Student: The target is the exodeoxyribonuclease 7 small subunit from Microbacteriaceae: MASTPSTSRVSPGDAPTAGASTAGVSELSYEQARDELIRVVNDLEQGSSTLEQSLALWERGEALARRCEEWLIGAKARLDAARSASLSAANPGA

The starting binder is this nanobody, numbered sequentially along its chain: QVQLQESGGGLVQAGGSLRLSCAASGSIFRNGIVGWYRQAPGKQREFVAISLGRNTDYAGSVKGRFTISRDNAKNTVYLQMNSLEPEDTAVYYCNVKRFLGDYWGQGTQVTVSA

Here is the predicted structure of the unmutated complex.
């Protein structure tokens, strides 16, 4: 039996669904992801949630941290490309 | 970059107690899923206890006898083991799952003699 990631979620954001923990993270800018990650960290530190709610918060924090990492890797790639373009301009025609 | 160091294992008679410690080289437990696992000879590694925020959960075989706790200021997690039985004999491992990383300690031996 092959396992594939499920893409169907019934009710993200409604009270009965803690499993929508990573909804919308892939659409966030770096600053949005960073700011929300800070809030998630603060919420985890308050410790007022149930185990299930705390796990959902942790899962969202992991997704946000990964999103931040994606942005930083992308920024490095853009910097590297800019350096390569400068070198190509200095050595035309290859 | 994170290193976990377990300590506090040893030989103890049945009915005795031990406290295991897991120290980290940084502030890694505050937001992590922290746990204790154990592996007896010839057996698979099994779950013992976890802590996430203020919530804890335990394997049924240790519930009521073992208590996980943490001191975030000292970057240390503890496993208080009471009413030890020979079946608790194992290597005990500390684990922390961070947002971007999953870290294990080297293990500490606990031996419970009859």
């Amino acid at each position: 039996m092959a396992s594939t990631p499920s893409t169907s979620r019934v009710s993200p954001g409604d009270a009965p669904t803690a499993g929508a923990s990573t909804a919308g993270v892939s659409e966030l800018s770096y600053e949005q992801a960073r700011d929300e990650l800070i809030r998630v960290v603060n919420d985890l530190e308050q410790g007022s949630s149930t185990l299930e709610q705390s796990l959902a918060l942790w899962e969202r924090g992991e997704a946000l941290a990964r999103r931040c990492e994606e942005w930083l890797i992308g920024a490095k790639a853009r910097l590297d490309a800019a350096r390569s373009a400068s070198l190509s301009a200095a050595n035309p025609g290859a | 970059q994170v290193q976990l160091q377990e300590s506090g294992g040893g030989l103890v008679q049945a009915g005795g107690s031990l406290r295991l410690s897991c120290a980290a080289s940084g502030s890694i437990f505050r937001n992590g899923i922290v746990g204790w696992y154990r592996q007896a000879p010839g057996k698979q590694r099994e779950f013992v206890a976890i802590s996430l925020g203020r919530n804890t959960d335990y394997a049924g075989s240790v519930k009521g006898r073992f208590t996980i706790s943490r001191d975030n200021a000292k970057n240390t997690v503890y496993l208080q083991m009471n009413s030890l039985e020979p079946e608790d004999t194992a290597v005990y491992y500390c684990n922390v799952k961070r947002f971007l990383g999953d870290y294990w300690g080297q293990g500490t031996q606990v031996t419970v003699s009859a």

How does it sit on the target?

Tutor: It has no reliably predicted position. The structures are computed, and each verdict on binding comes from their interfaces, with nothing measured. Every candidate is compared with the baseline, the best design so far. Changes are always in the binder, and the residues they touch are the target's.

Student: Take I33V in CDR1 and L100F in CDR3, neither with known contacts. Hypothetically, would they make predicted binding worse or better?

Tutor: Worse. The binder still has no settled position, so contacts cannot explain why.

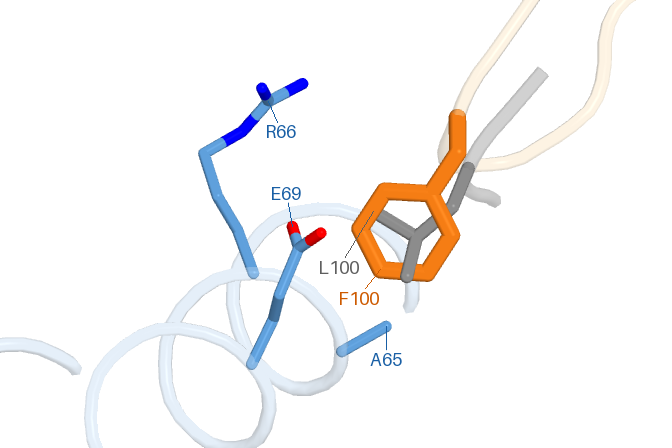
L100F near target A65, R66 and E69, with the old side chain gray, the new one orange and target residues blue. Each close-up shows one of several predicted models, with close polar atoms joined by dashes; the text follows the consensus of the predictions, so the two can differ.

Student: Is predicted complex formation favoured or disfavoured by L52I in CDR2 with F99S and L100M in CDR3?

Tutor: Disfavoured. Placement stays uncertain. Losing an aromatic ring may cost packing surface, but that is a guess.

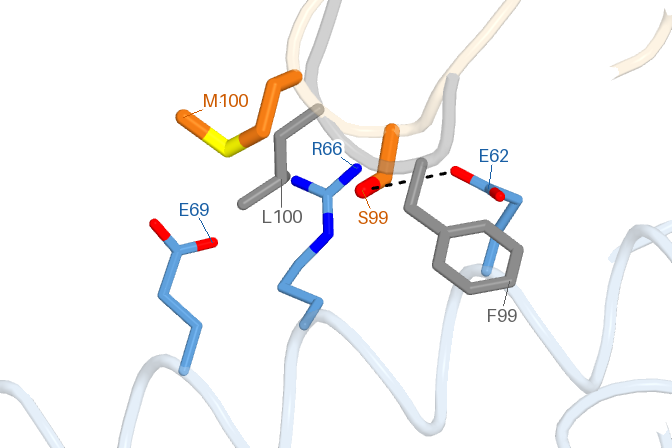
F99S and L100M near target E62, R66 and E69, with the old binder laid onto the new pose.

Student: Is a variant with L52F and R54K in CDR2, plus L100F, expected to bind worse?

Tutor: Yes, worse. Again there are no dependable contacts to interpret, so the starting design remains the baseline.

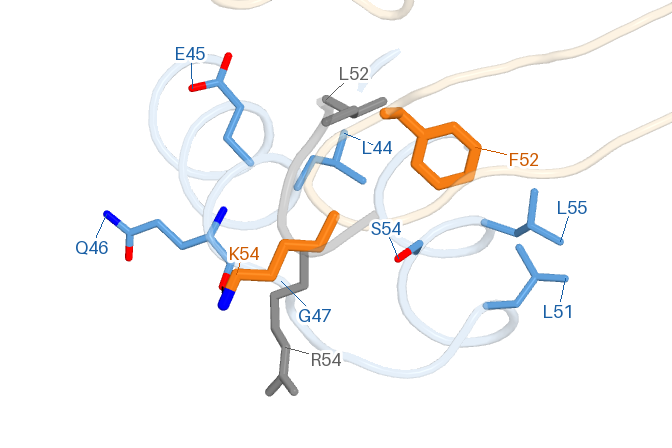
L52F and R54K beside target L44 to G47, L51, S54 and L55.

Student: Would N31L in CDR1 with L52V tighten or loosen the modelled grip?

Tutor: Neither, likely. The binder remains unplaced, and neither change is kept.

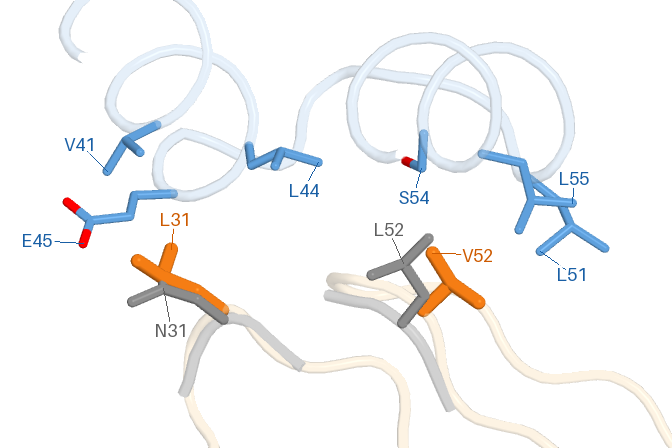
L52V and N31L near target V41, L44, L51 and L55, with the old binder laid onto the new pose.

Student: Would you classify predicted binding after D57N in CDR2 and L100F as increased, decreased or unchanged?

Tutor: About unchanged. Removing a charge and adding a ring does not settle the binder, and the baseline stays.

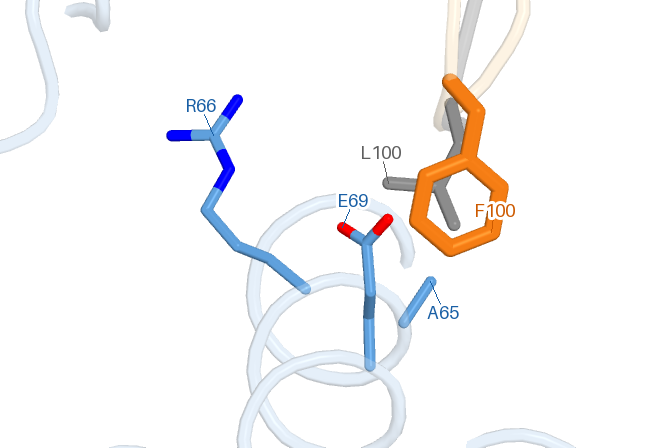
L100F beside target A65, R66 and E69.

Student: Is predicted binding lower or higher after N31L, G32A and I33V, all in the still unplaced CDR1?

Tutor: Higher, and a defined pose appears. Binder L31 packs against target V41, L44 and E45, and its backbone hydrogen-bonds to W58. V33 rests on W58, which A32 grazes. Nonpolar side chains plausibly suit this greasy helical surface, though N31L and I33V each appeared earlier without a gain, and no single change can take the credit. All three enter the baseline.

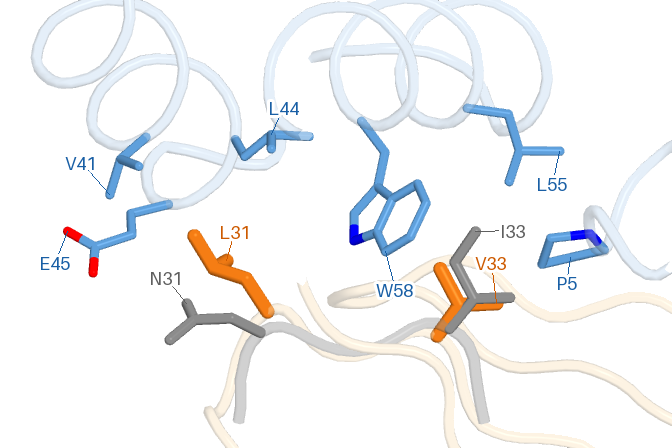
N31L and I33V near target V41, L44, E45 and W58, with the old binder laid onto the new pose.

Student: Binder R30 now forms a salt bridge with E45. Binder N55 hydrogen-bonds to target S54 and the S49 backbone, and packs against L51. Would R30E with N55Q make predicted binding worse or better?

Tutor: Worse, and the pose becomes uncertain. Glutamate probably repels E45, while the longer glutamine may overshoot its hydrogen-bond partners. Either could be responsible.

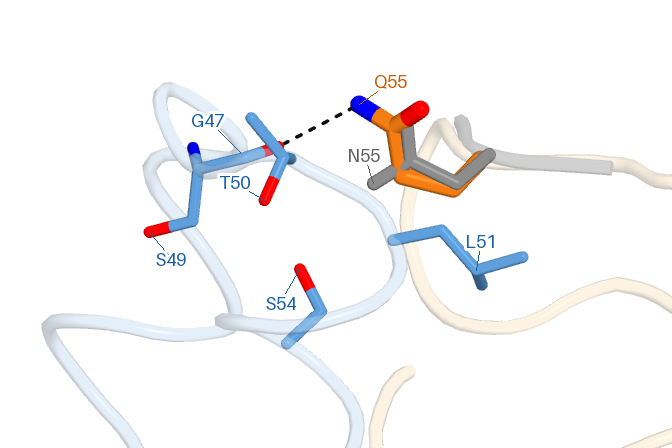
N55Q beside target G47, S49, T50, L51 and S54.

Student: L31 covers V41, L44 and E45, D57 lies against L51, and K97 in CDR3 against W58. Do L31V, D57I and K97N favour or disfavour the predicted complex?

Tutor: They disfavour it, leaving no trustworthy pose. Valine and asparagine are shorter than the residues they replace and may fall short of the target, though D57I could also matter.

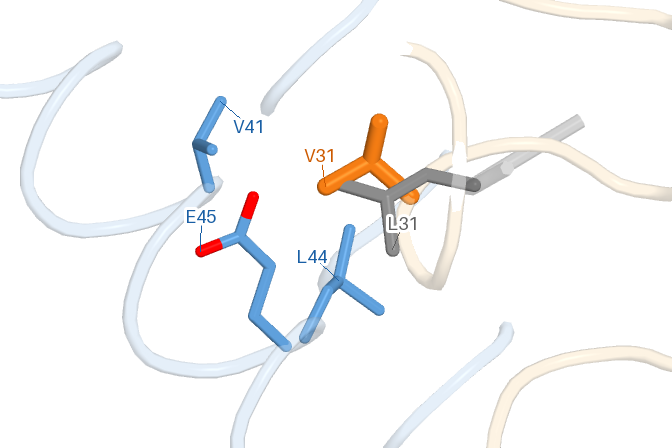
L31V beside target V41, L44 and E45.

Student: Neither I28 in CDR1 nor G53 in CDR2 makes a lasting contact. Is the I28S, G53Q variant expected to bind worse?

Tutor: No, better, and it becomes the baseline. Q53 packs against target L44 and hydrogen-bonds to its backbone, while binder N55 gains contact with T50. S28 stays off the interface, so glutamine's added reach is the likelier cause, although it is not isolated.

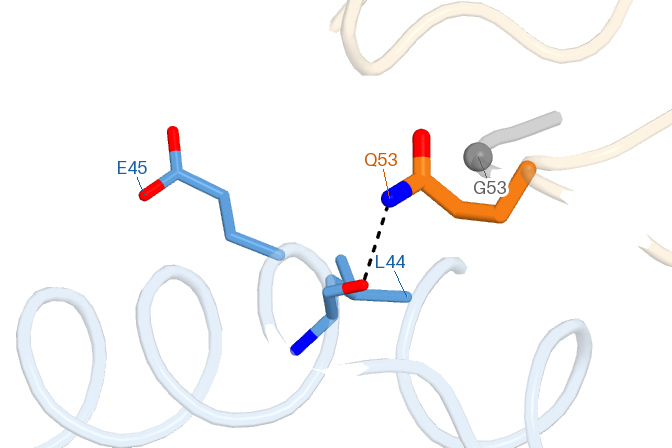
G53Q beside target L44 and E45.

Student: Binder R54 brushes S48, N55 engages target T50, L51 and S54, and F99 lies across L37, W58, G61, E62 and A65. Would R54N, N55S and F99A tighten or loosen the modelled grip?

Tutor: Loosen it greatly, and the pose is no longer dependable. Alanine cannot cover the patch that the ring does, and serine may not reach asparagine's partners, so two anchors probably go at once.

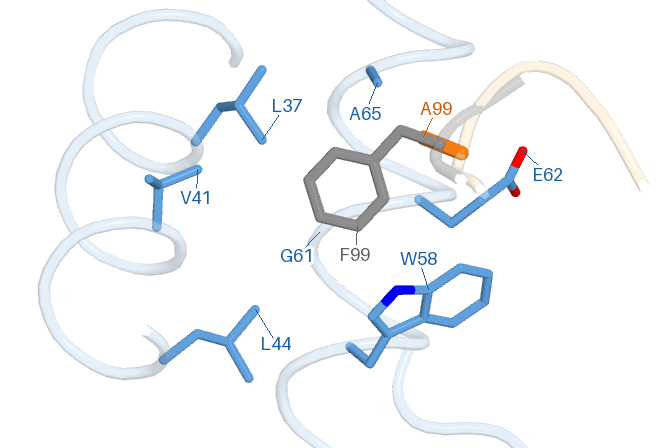
F99A near target L37, W58, G61, E62 and A65, with the variant laid onto the earlier design's pose.

Student: In this baseline, L31 packs against V41 and keeps its backbone bond to W58. R54 and T56 only skim S48 and L51, respectively. How would you classify predicted binding after L31M, R54K and T56S?

Tutor: About unchanged, so the baseline holds. M31 keeps the backbone bond and touches V41, L44 and E45. K54 has no persistent partner, and S56 still skims L51. Methionine seems an adequate stand-in for leucine, and the other two had little contact to lose.

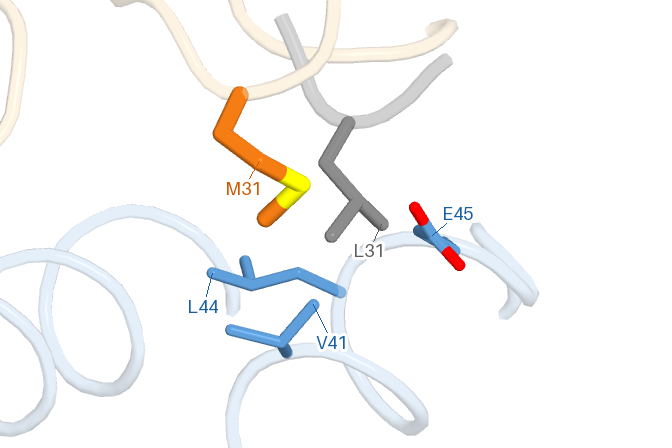
L31M beside target V41, L44 and E45.

Student: D57 rests on L51, and R98 in CDR3 grazes W58 and E62. L100 packs against A65, R66 and E69, with a backbone hydrogen bond to E62. Is predicted binding lower or higher after D57N, R98M and L100F?

Tutor: Higher, and all three are kept. Each retains its packing partners or light contacts, while the backbone bond to E62 and binder F99's contact with L37 disappear. The contacts thus don't explain the gain, though a ring may cover that stretch of helix more fully. D57N with L100F made no difference on the unplaced starting design, so either the new context or R98M may matter.

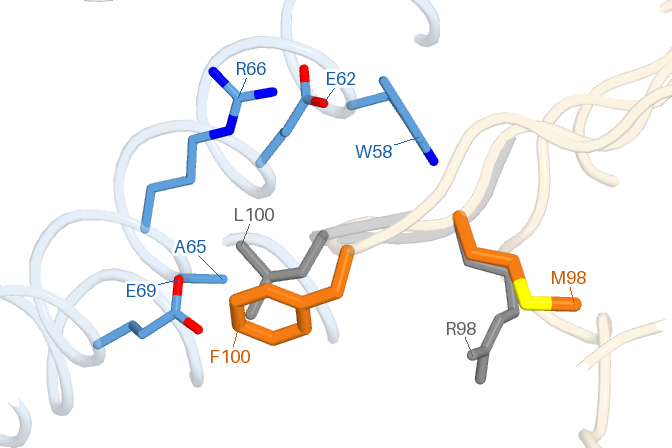
L100F and R98M beside target W58, E62, A65, R66 and E69.

Student: Binder L52 nestles against target S54, L55 and W58. Binder N55 bonds to S49 and S54 and touches T50 and L51. Would L52Y with N55M make predicted binding worse or better?

Tutor: Far worse, with no credible pose. Tyrosine may be too bulky here, and methionine cannot reproduce asparagine's side-chain hydrogen bonds.

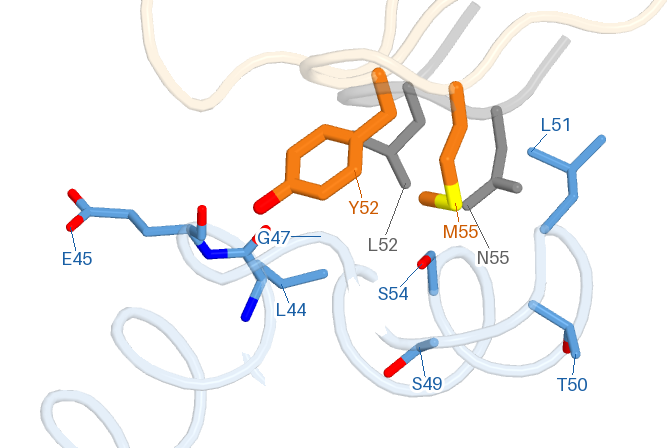
L52Y and N55M beside target L44, E45 and S49 to L51, along with S54.

Student: M98 grazes W58 and E62, F99 covers W58, G61, E62 and A65, and F100 covers A65, R66 and E69. Is the predicted complex favoured or disfavoured by M98L, F99M and F100L?

Tutor: Strongly disfavoured. L98 loses E62, M99 loses A65 and L100 loses E69. Binder Q53 trades packing on L44 for a bond to its backbone, and R54 bonds to the G47 backbone. Those bonds apparently cannot make up for the two broad rings.

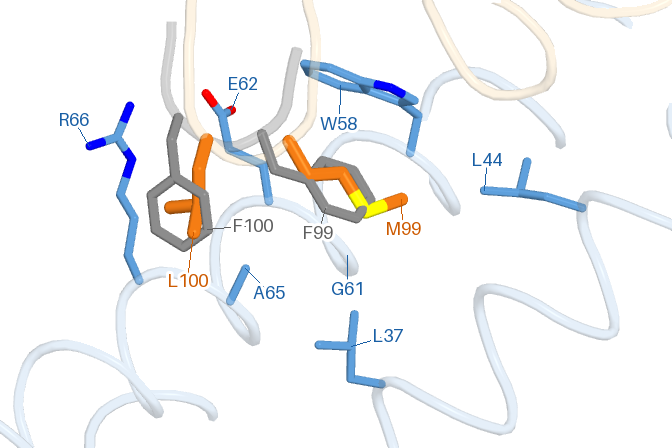
F99M and F100L beside target W58, G61, E62, A65 and R66.

Student: V34 in CDR1 has no regular partner, and L52 still meets target S54, L55 and W58. Is the V34L, L52V variant expected to bind worse?

Tutor: No, better, and both join the baseline. V52 keeps S54 and L55 but exchanges W58 for L51. A compact side chain may fit this helix more snugly, although L52V brought no gain alongside N31L before there was a pose. L34 stays clear of the target and could be helping from within the fold.

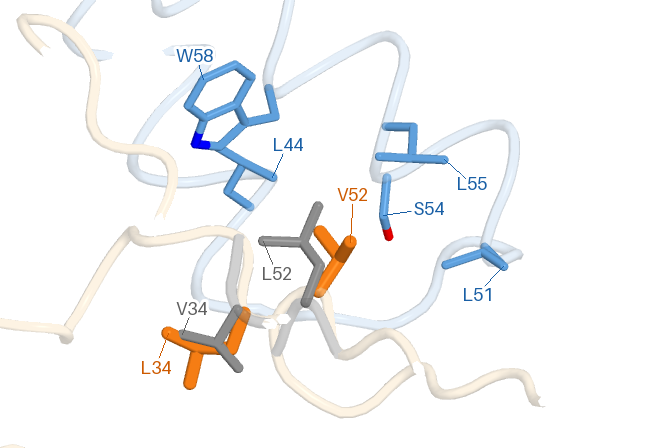
L52V and V34L near target L44, L51, S54, L55 and W58.

Student: Q53 packs against L44, and F100 against A65, R66 and E69. Would Q53R with F100I tighten or loosen the modelled grip?

Tutor: Loosen it greatly. R53 packs against L44 and E45 and bonds to both backbones, and binder F99 gains L37 and L44. But I100 misses E69, and F99 loses a backbone hydrogen bond to R66. The missing ring is a plausible cause, though arginine may share the blame. More contacts need not mean better predicted binding.

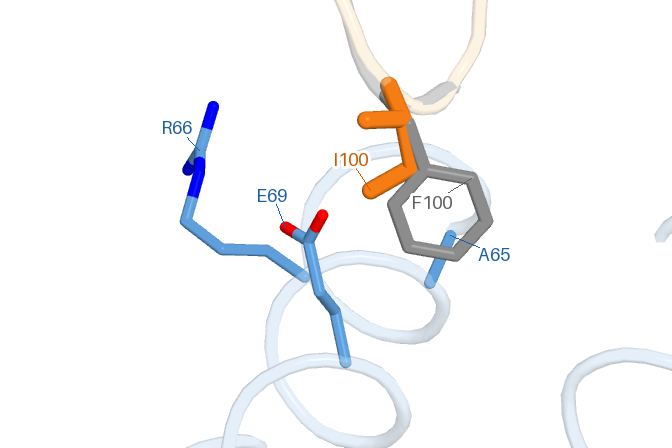
F100I near target A65, R66 and E69, with the old binder laid onto the new pose.

Student: Which design is best overall?

Tutor: The one carrying I28S, N31L, G32A, I33V, V34L, L52V, G53Q, D57N, R98M and L100F. Its predicted binding is far better than the start's, with moderate confidence in the interface.

Its sequence is: QVQLQESGGGLVQAGGSLRLSCAASGSSFRLAVLGWYRQAPGKQREFVAISVQRNTNYAGSVKGRFTISRDNAKNTVYLQMNSLEPEDTAVYYCNVKMFFGDYWGQGTQVTVSA

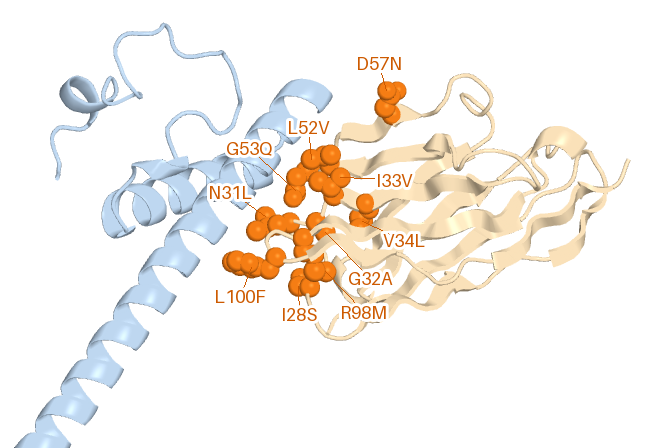
The whole final complex, with the target pale blue, the binder pale orange and side chains that differ from the start as orange spheres.

Student: So what does this target want from a binder?

Tutor: The predictions favour nonpolar cover for its helices, with polar anchors at the edge. In CDR1, that means leucine or methionine at 31 against target V41 and E45, and R30 pairing with E45. Binder V33, K97 and F99 gather around target W58.

In CDR2, they favour compact V52 against target L51, S54 and L55, Q53 against L44, and N57 against L51. Binder N55 supplies hydrogen bonds to target S49 and S54, and R54 one to the Q46 backbone. In CDR3, they favour phenylalanine at both 99 and 100, spanning the helix from W58 to E69.

Since the changes come in groups, the warnings are inferences. The predictions argue against a negative charge at binder position 30, shorter side chains at 31 and 97, an aromatic at 52, replacing N55, and giving up either CDR3 ring.